# Substitutions in a minibinder against ATP synthase subunit delta

The target is ATP synthase subunit delta from Mycoplasmopsis synoviae.

Target sequence: MYVKVNPSSYSVAIYEIAKESNKIKTFHEQFSFVKKVIEKNPQLITFLKNDEIALEKRFELIDEIFGSLEVDVKNSIKVALVRNMIFVLRKIIVDFLKITNYELGIKFAKVITAYPLSDSELEKIQKKLNEKTKKIVEISTEVDEKLLSGYKIIFSNQLYERNYNNDLQKIKKTIIKGKEDEK

Starting binder: SQAARMLRLQMKAMRNTAHDLMESGEGTPENLKALFEQQTFDLTPEETAEMRELYLILLVEGARHRAERARQ

A model of the two together, with the target as the first chain:
């Protein structure tokens, strides 16, 4: 008999582990890296899904690629593999990042300038925004030649808030319930 | 240990799935049993015993949740 298991059930479990170990920011950074790796290298998912390859060899590849990451981050990938959830690993990670974006208060900023910013200028803006807000700020850039001088910074949560309003309320209830259990 | 850490994650995921079923009115004994079997088919007997302890707790929670819905 089959019961549907949503990827978010794993995402929340990973978040709870990150919270219990006080490593939410670290996990956020490392899962962002894992997401980039699997998006840029689709043959990694193909390899991990191939059950003709010994599980031990598939674990070894995970350890080789992600060996410097937190043990529980690597273990999350391994659990997805053994639970036959590797095909939705990207979704598990995306949902985890949504939870931790909300918890960390990650802001999205659009930096609009009259001219393209150099990488050095963008890095300086990135550091200043992070320091001033005490938050992680994800920056996108846009050139608007009508801007007379300087730059304009617009904070927008629209994409995340609109897509996740119902999911955020459900996840928020789970987080509050977990805190009460810690008492 | 590595295996214990992996099991802990799997237990949390099973609990979360069971709670989702309860919230949607689908936390029946049949669905919780199917979830337990689905999540433990490839585990060692020792690991399955730990998951079974959680499963029994979830059965009680499911019964309590169903009783509360019927009172409403």
């Amino acid at each position: 008999m089959y019961v549907k298991v949503n990827p978010s059930s794993y995402s929340v479990a990973i978040y709870e582990i990150a919270k219990e170990s006080n490593k939410i920011k670290t996990f956020h950074e490392q899962f962002s890296f894992v997401k980039k790796v699997i998006e840029k290298n689709p043959q990694l998912i193909t390899f991990l899904k191939n059950d003709e390859i010994a599980l031990e060899k598939r674990f070894e590849l995970i350890d080789e690629i992600f060996g410097s990451l937190e043990v529980d981050v690597k273990n999350s990938i391994k659990v997805a593999l053994v639970r036959n959830m590797i095909f939705v690993l990207r979704k598990i990670i995306v949902d985890f990042l949504k939870i931790t974006n909300y918890e960390l208060g990650i802001k999205f900023a659009k930096v609009i300038t009259a001219y393209p910013l150099s990488d050095s200028e963008l890095e300086k803006i990135q550091k200043k925004l992070n320091e001033k807000t005490k938050k992680i700020v994800e920056i996108s850039t846009e050139v608007d030649e009508k801007l007379l001088s300087g730059y304009k910074i617009i904070f927008s949560n629209q994409l995340y808030e609109r897509n996740y309003n119902n999911d955020l309320q459900k996840i928020k209830k789970t987080i509050i319930k977990g805190k009460e259990d810690e008492k | 240990s590595q295996a214990a850490r992996m099991l802990r994650l799997q237990m949390k995921a099973m609990r979360n799935t069971a709670h989702d079923l309860m919230e949607s009115g689908e936390g029946t004994p049949e669905n919780l049993k199917a979830l337990f079997e689905q999540q433990t088919f490839d585990l060692t007997p020792e690991e399955t015993a730990e998951m079974r302890e959680l499963y029994l707790i979830l059965l009680v929670e499911g019964a309590r949740h169903r009783a509360e819905r019927a009172r409403q």

All structures and binding effects here are model predictions, and experiments might show otherwise.

## Step 1: Q2A and Q39M

Q2A with Q39M scored below the starting design, which remained the template. The glutamines had hydrogen-bonded to target N75 and Y10, respectively, which neither new side chain could do. No reliable pose emerged, leaving that explanation tentative.

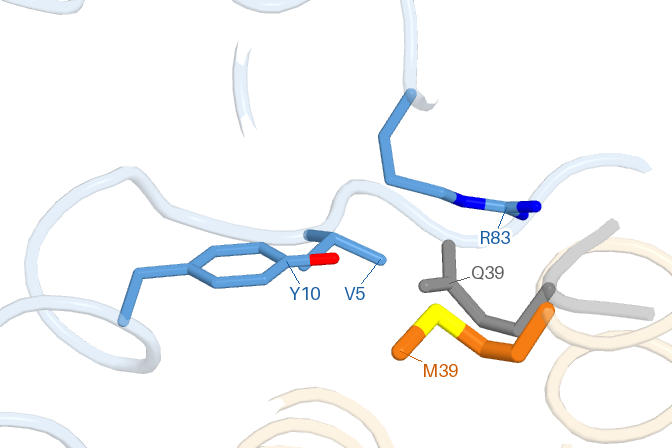
Q39M beside target V5, Y10 and R83, with the old side chain gray, the new one orange and target residues blue. Throughout, dashed lines are the polar contacts of just the one model drawn; the text follows the consensus of the predictions, so the two can differ.

## Step 2: R5Q and K12R

R5Q and K12R brought a predicted loss. Binder R5 had formed a salt bridge with target D72, and binder K12 with target E16 and E20. Removing the charge at position 5 may have mattered, but the variant could not be placed with confidence.

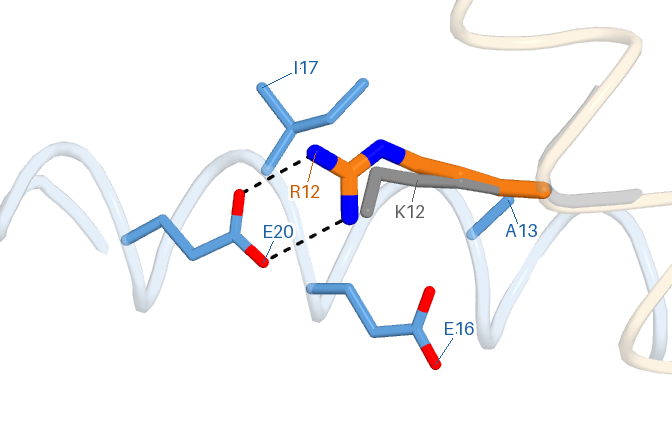
K12R with target A13, E16, I17 and E20.

## Step 3: A13I and Q39F

A13I plus Q39F produced a large predicted gain and became the template. Binder I13 packed against target Y10, as alanine had. Binder F39 gave up a hydrogen bond to that tyrosine but packed against target V5 and R83, keeping its backbone bond to R83. Binder D20 also gained a hydrogen bond to target N6. Extra nonpolar packing plausibly helped, though neither substitution was tested alone.

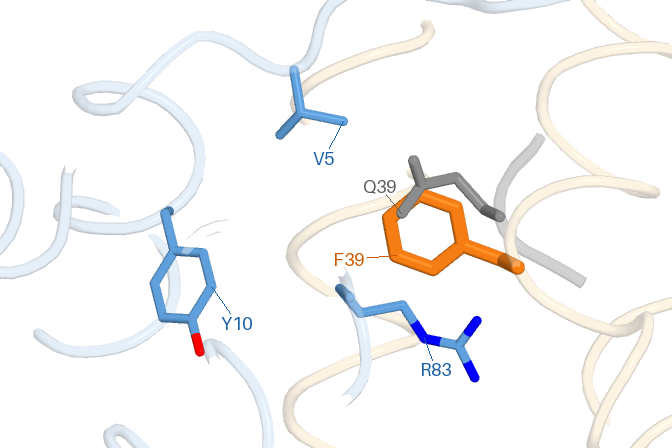
Q39F among target V5, Y10 and R83.

## Step 4: Q2E and S24K

Q2E and S24K scored about level with the template and were not kept. Binder E2 traded a hydrogen bond to target N75 for packing there and a salt bridge with target K78, perhaps an even exchange. Binder K24 only grazed target N6.

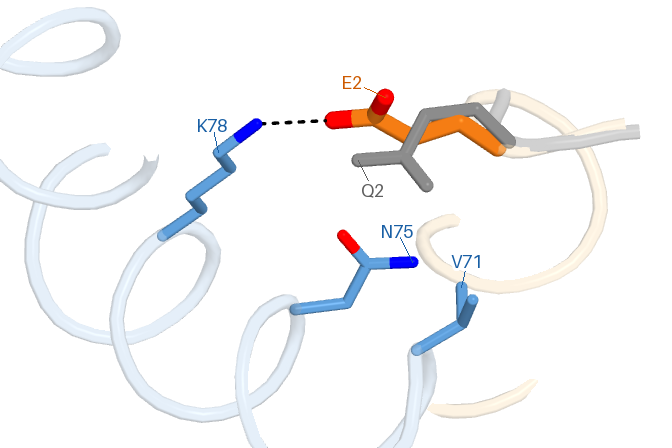
Q2E near target V71, N75 and K78.

## Step 5: R5L and Q10A

A predicted loss followed R5L and Q10A. Binder L5 could not maintain the salt bridge to target D72, while binder A10 lost glutamine's packing on target V79 and hydrogen bond to R83. Either missing polar link could have been responsible.

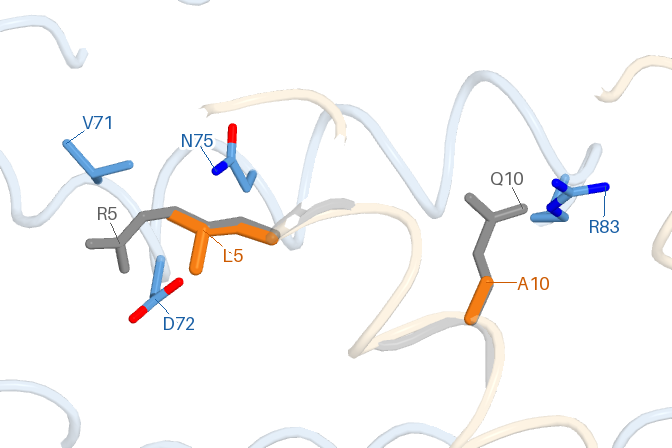
R5L and Q10A with target V71, D72, N75 and R83, the old binder laid onto the new pose.

## Step 6: F39S and L43V

F39S with L43V scored far below the template. Binder S39 hydrogen-bonded to target R83 but no longer packed on it or on target V5, and V43 lost leucine's faint contact with R83. Binder D42 also lost its salt bridge to that arginine, suggesting a wider disturbance around the loop after helix 2.

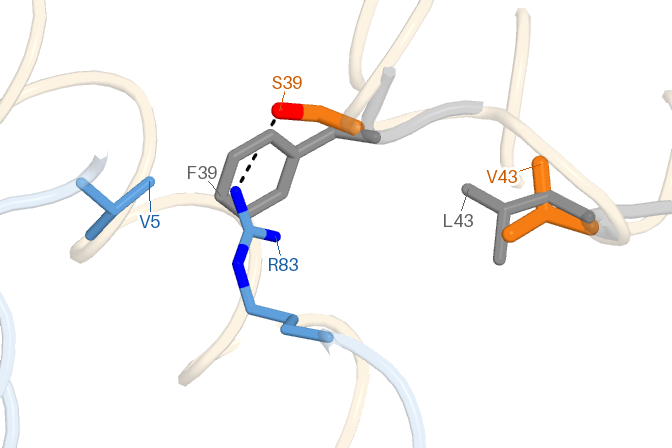
F39S and L43V with target V5 and R83.

## Step 7: Q10E and L35K

The predicted loss from Q10E and L35K was large. Binder Q10 had touched target V79 and R83, and binder L35 had packed on target V3. Placing charges against these valines may have been costly, although no dependable pose was available to check.

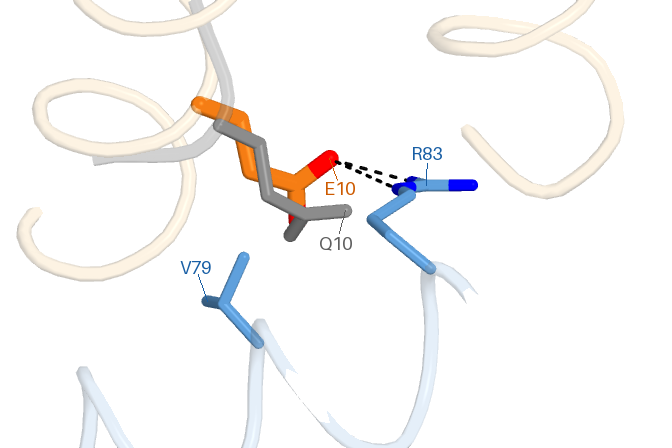
Q10E near target V79 and R83.

## Step 8: Q2F and L43D

Q2F and L43D also scored far below the template. Phenylalanine could not reproduce binder Q2's hydrogen bond to target N75, and aspartate put a charge in place of a loop leucine that had only brushed target R83. The pose was too uncertain to establish a cause.

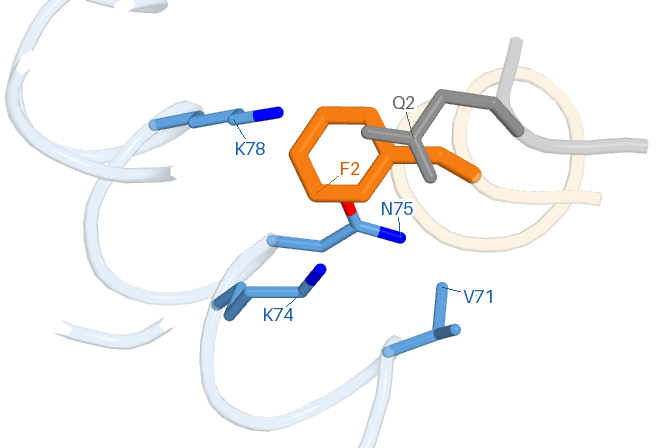
Q2F with target V71, K74, N75 and K78, the variant laid onto the earlier design's pose.

## Step 9: E30K and A34R

E30K and A34R made no clear predicted difference, so the template stayed. In helix 2, binder R34 packed on target M1 as alanine had, and K30 lost only a marginal contact with it. This edge seemed tolerant of charge changes.

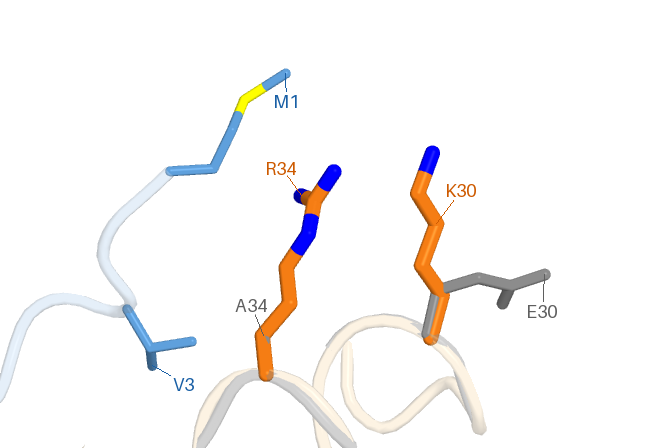
A34R and E30K near target M1 and V3.

## Step 10: I13L and F39A

I13L with F39A roughly matched the template without replacing it. Binder A39 kept the backbone bond to target R83 but lost the ring's packing. Meanwhile binder L13 reached target V5, S9 and R83 as well as Y10. Leucine apparently covered for the missing ring, suggesting that these two positions could share one packing role.

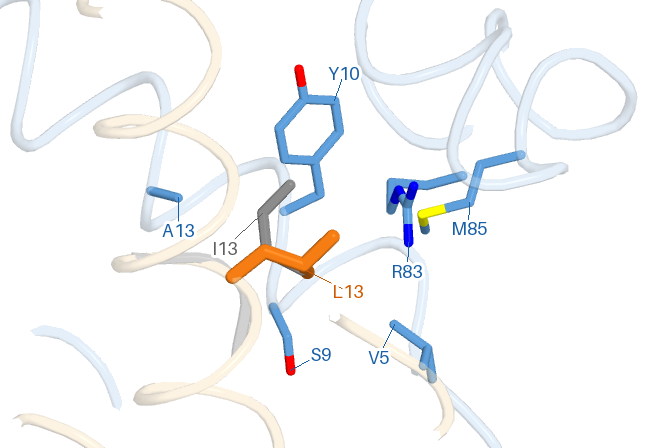
I13L with target V5, S9, Y10, A13, R83 and M85, the old binder laid onto the new pose.

## Step 11: L56E and I57R

L56E and I57R scored far above the template and were carried forward together. Neither helix 3 position made steady target contact before or after, so the contacts did not explain the gain. Replacing two nonpolar side chains with charged ones might have favored the binder's own fold.

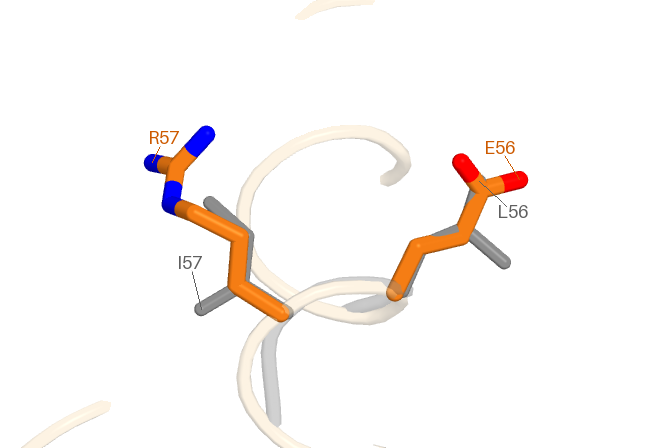
I57R and L56E, with no target residue close enough to be drawn.

## Step 12: L9Y and N31Y

With L9Y and N31Y, the prediction was essentially unchanged, and the template stood. Binder Y9 retained leucine's packing on target A13, I14, I17, S76 and V79, adding packing and a hydrogen bond to the backbone at target Y10. Binder Y31 settled against target M1. The rings seemed to fit, but additional contacts brought no evident benefit.

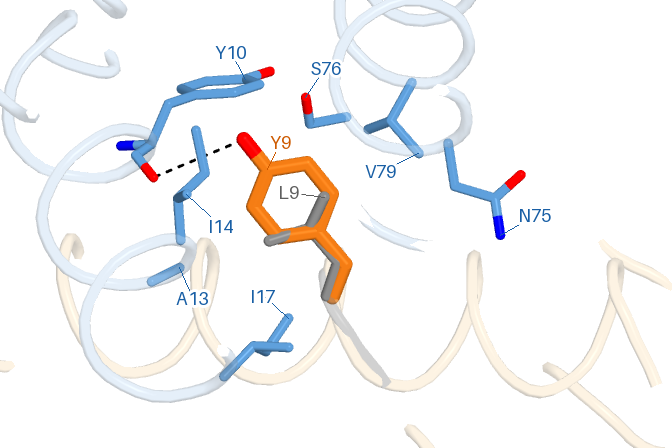
L9Y among target Y10, A13, I14, I17, N75, S76 and V79.

## Step 13: R5I and T17H

R5I and T17H gave a predicted loss. Binder I5 packed on target N75 instead of pairing with D72. Binder H17 kept threonine's packing on target V5 and added hydrogen bonds to the target backbone at K4 and N6. All three replacements of binder R5 had now accompanied losses, implicating its salt bridge, though each came with another substitution.

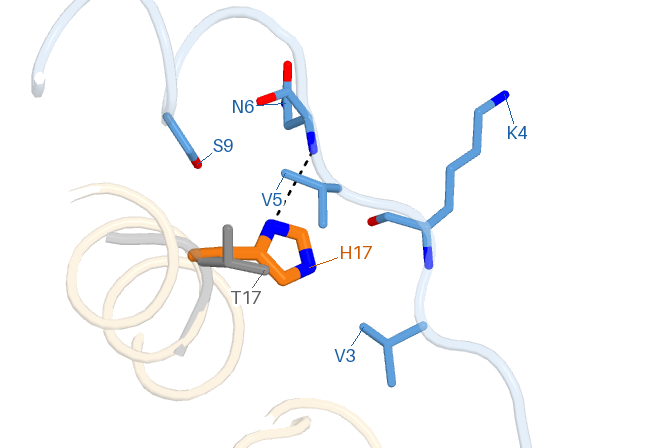
T17H with target V3, K4, V5, N6 and S9.

## Step 14: K12M and L35S

The combination of K12M and L35S fell far below the template in the predictions. Binder M12 preserved packing on target A13, E16 and I17 but lost the salt bridges to E16 and E20. Binder S35 still touched target V3, though with less nonpolar surface to offer. Both changes could have contributed.

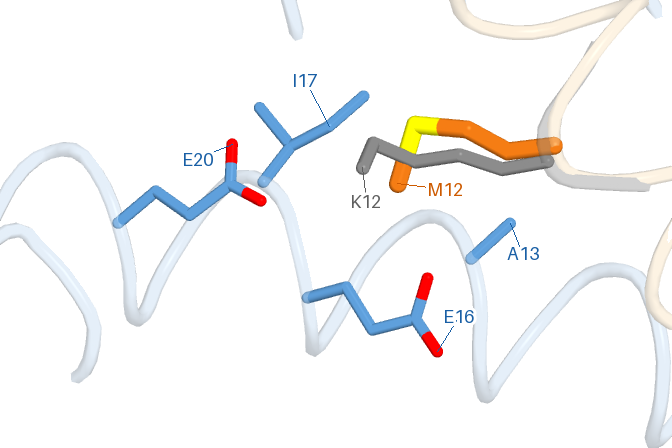
K12M beside target A13, E16, I17 and E20.

## Step 15: D20S and F41T

D20S and F41T scored about the same as the template, which was retained. Binder S20 lost aspartate's hydrogen bonds to target N6 and S9, and loop residue T41 lost a slight contact with target R83. Those interactions appeared dispensable.

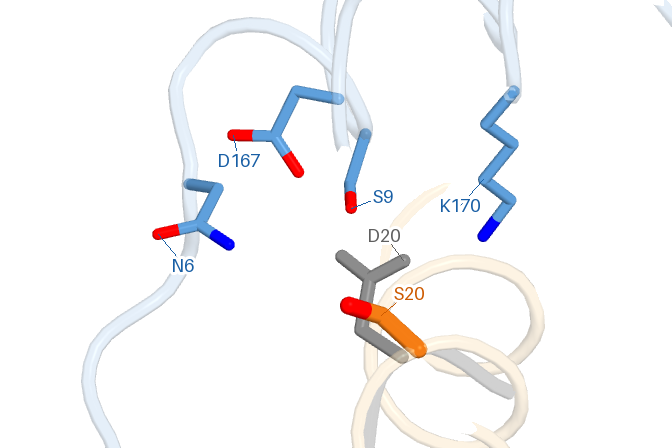
D20S with target N6, S9, D167 and K170.

## Step 16: N16A and Q38E

N16A plus Q38E scored below the template. Binder A16 packed on target S9 and V12 but lacked asparagine's hydrogen bond to the S9 backbone. Binder E38 kept its backbone bond to target R83 while losing packing on target Y2 and V3 and a hydrogen bond to the V3 backbone. The amides probably suited these sites because, unlike the new side chains, they could donate hydrogen bonds.

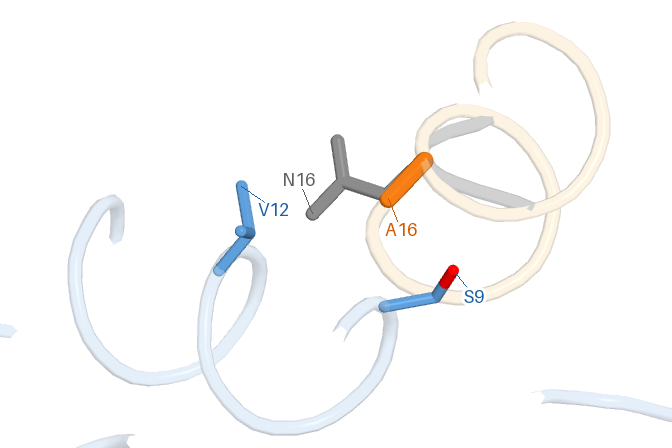
N16A with target S9 and V12, the old binder laid onto the new pose.

## Step 17: Q10Y and N16Y

Q10Y and N16Y led to a large predicted loss. Binder Y10 packed on target V79 and R83 but lost the hydrogen bond to R83. Binder Y16 spread across target S9, V12, A13 and E16, hydrogen-bonding to S9 and E16. However, binder F39 lost both its packing and its backbone bond to target R83, so the bulky rings may have displaced existing contacts.

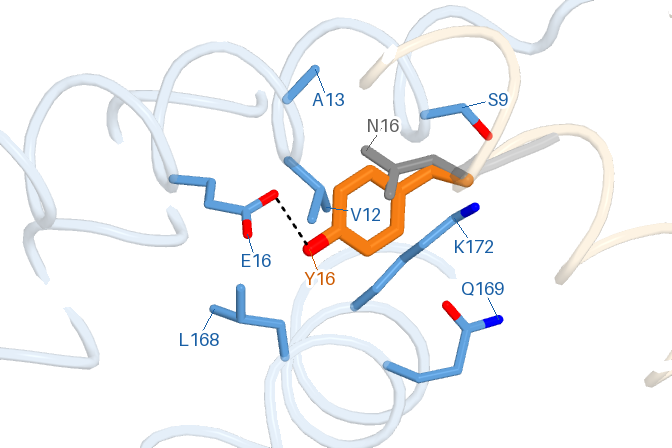
N16Y with target S9, V12, A13, E16, L168, Q169 and K172, the old binder laid onto the new pose.

## What the target wants from a binder

The best design was the template from step 11, which carried A13I, Q39F, L56E and I57R and scored far above the start.

Final binder: SQAARMLRLQMKIMRNTAHDLMESGEGTPENLKALFEQFTFDLTPEETAEMRELYERLLVEGARHRAERARQ

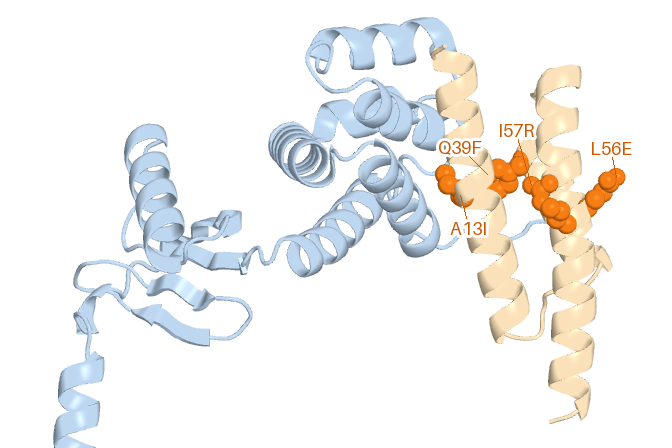
The final complex, with the target pale blue, the binder pale orange and side chains that differ from the start as orange spheres.

The predictions favored a nonpolar center. Binder M6, never varied, packed on target F59, N75, K78 and V79, while leucine or tyrosine at binder position 9 covered target A13, I14, I17 and V79. Binder L35 lay against target V3. Packing around target V5, Y10 and R83 came equally well from binder I13 with F39, or L13 with A39.

Around that center, the predictions favored positive charges at binder R5 and K12, facing target D72 and E16/E20, and amides at binder Q10, N16 and Q38, bonding to target R83, S9 and V3. Binder Q2 tolerated glutamate, and D42 paired with target R83. Away from the interface, the binder's E56/R57 pair was preferred.

Changes to avoid, judging from paired substitutions, included removing those positive charges or amides, making binder position 35 polar, and replacing loop residue L43 with valine or aspartate. Extra contacts alone did not ensure a predicted gain.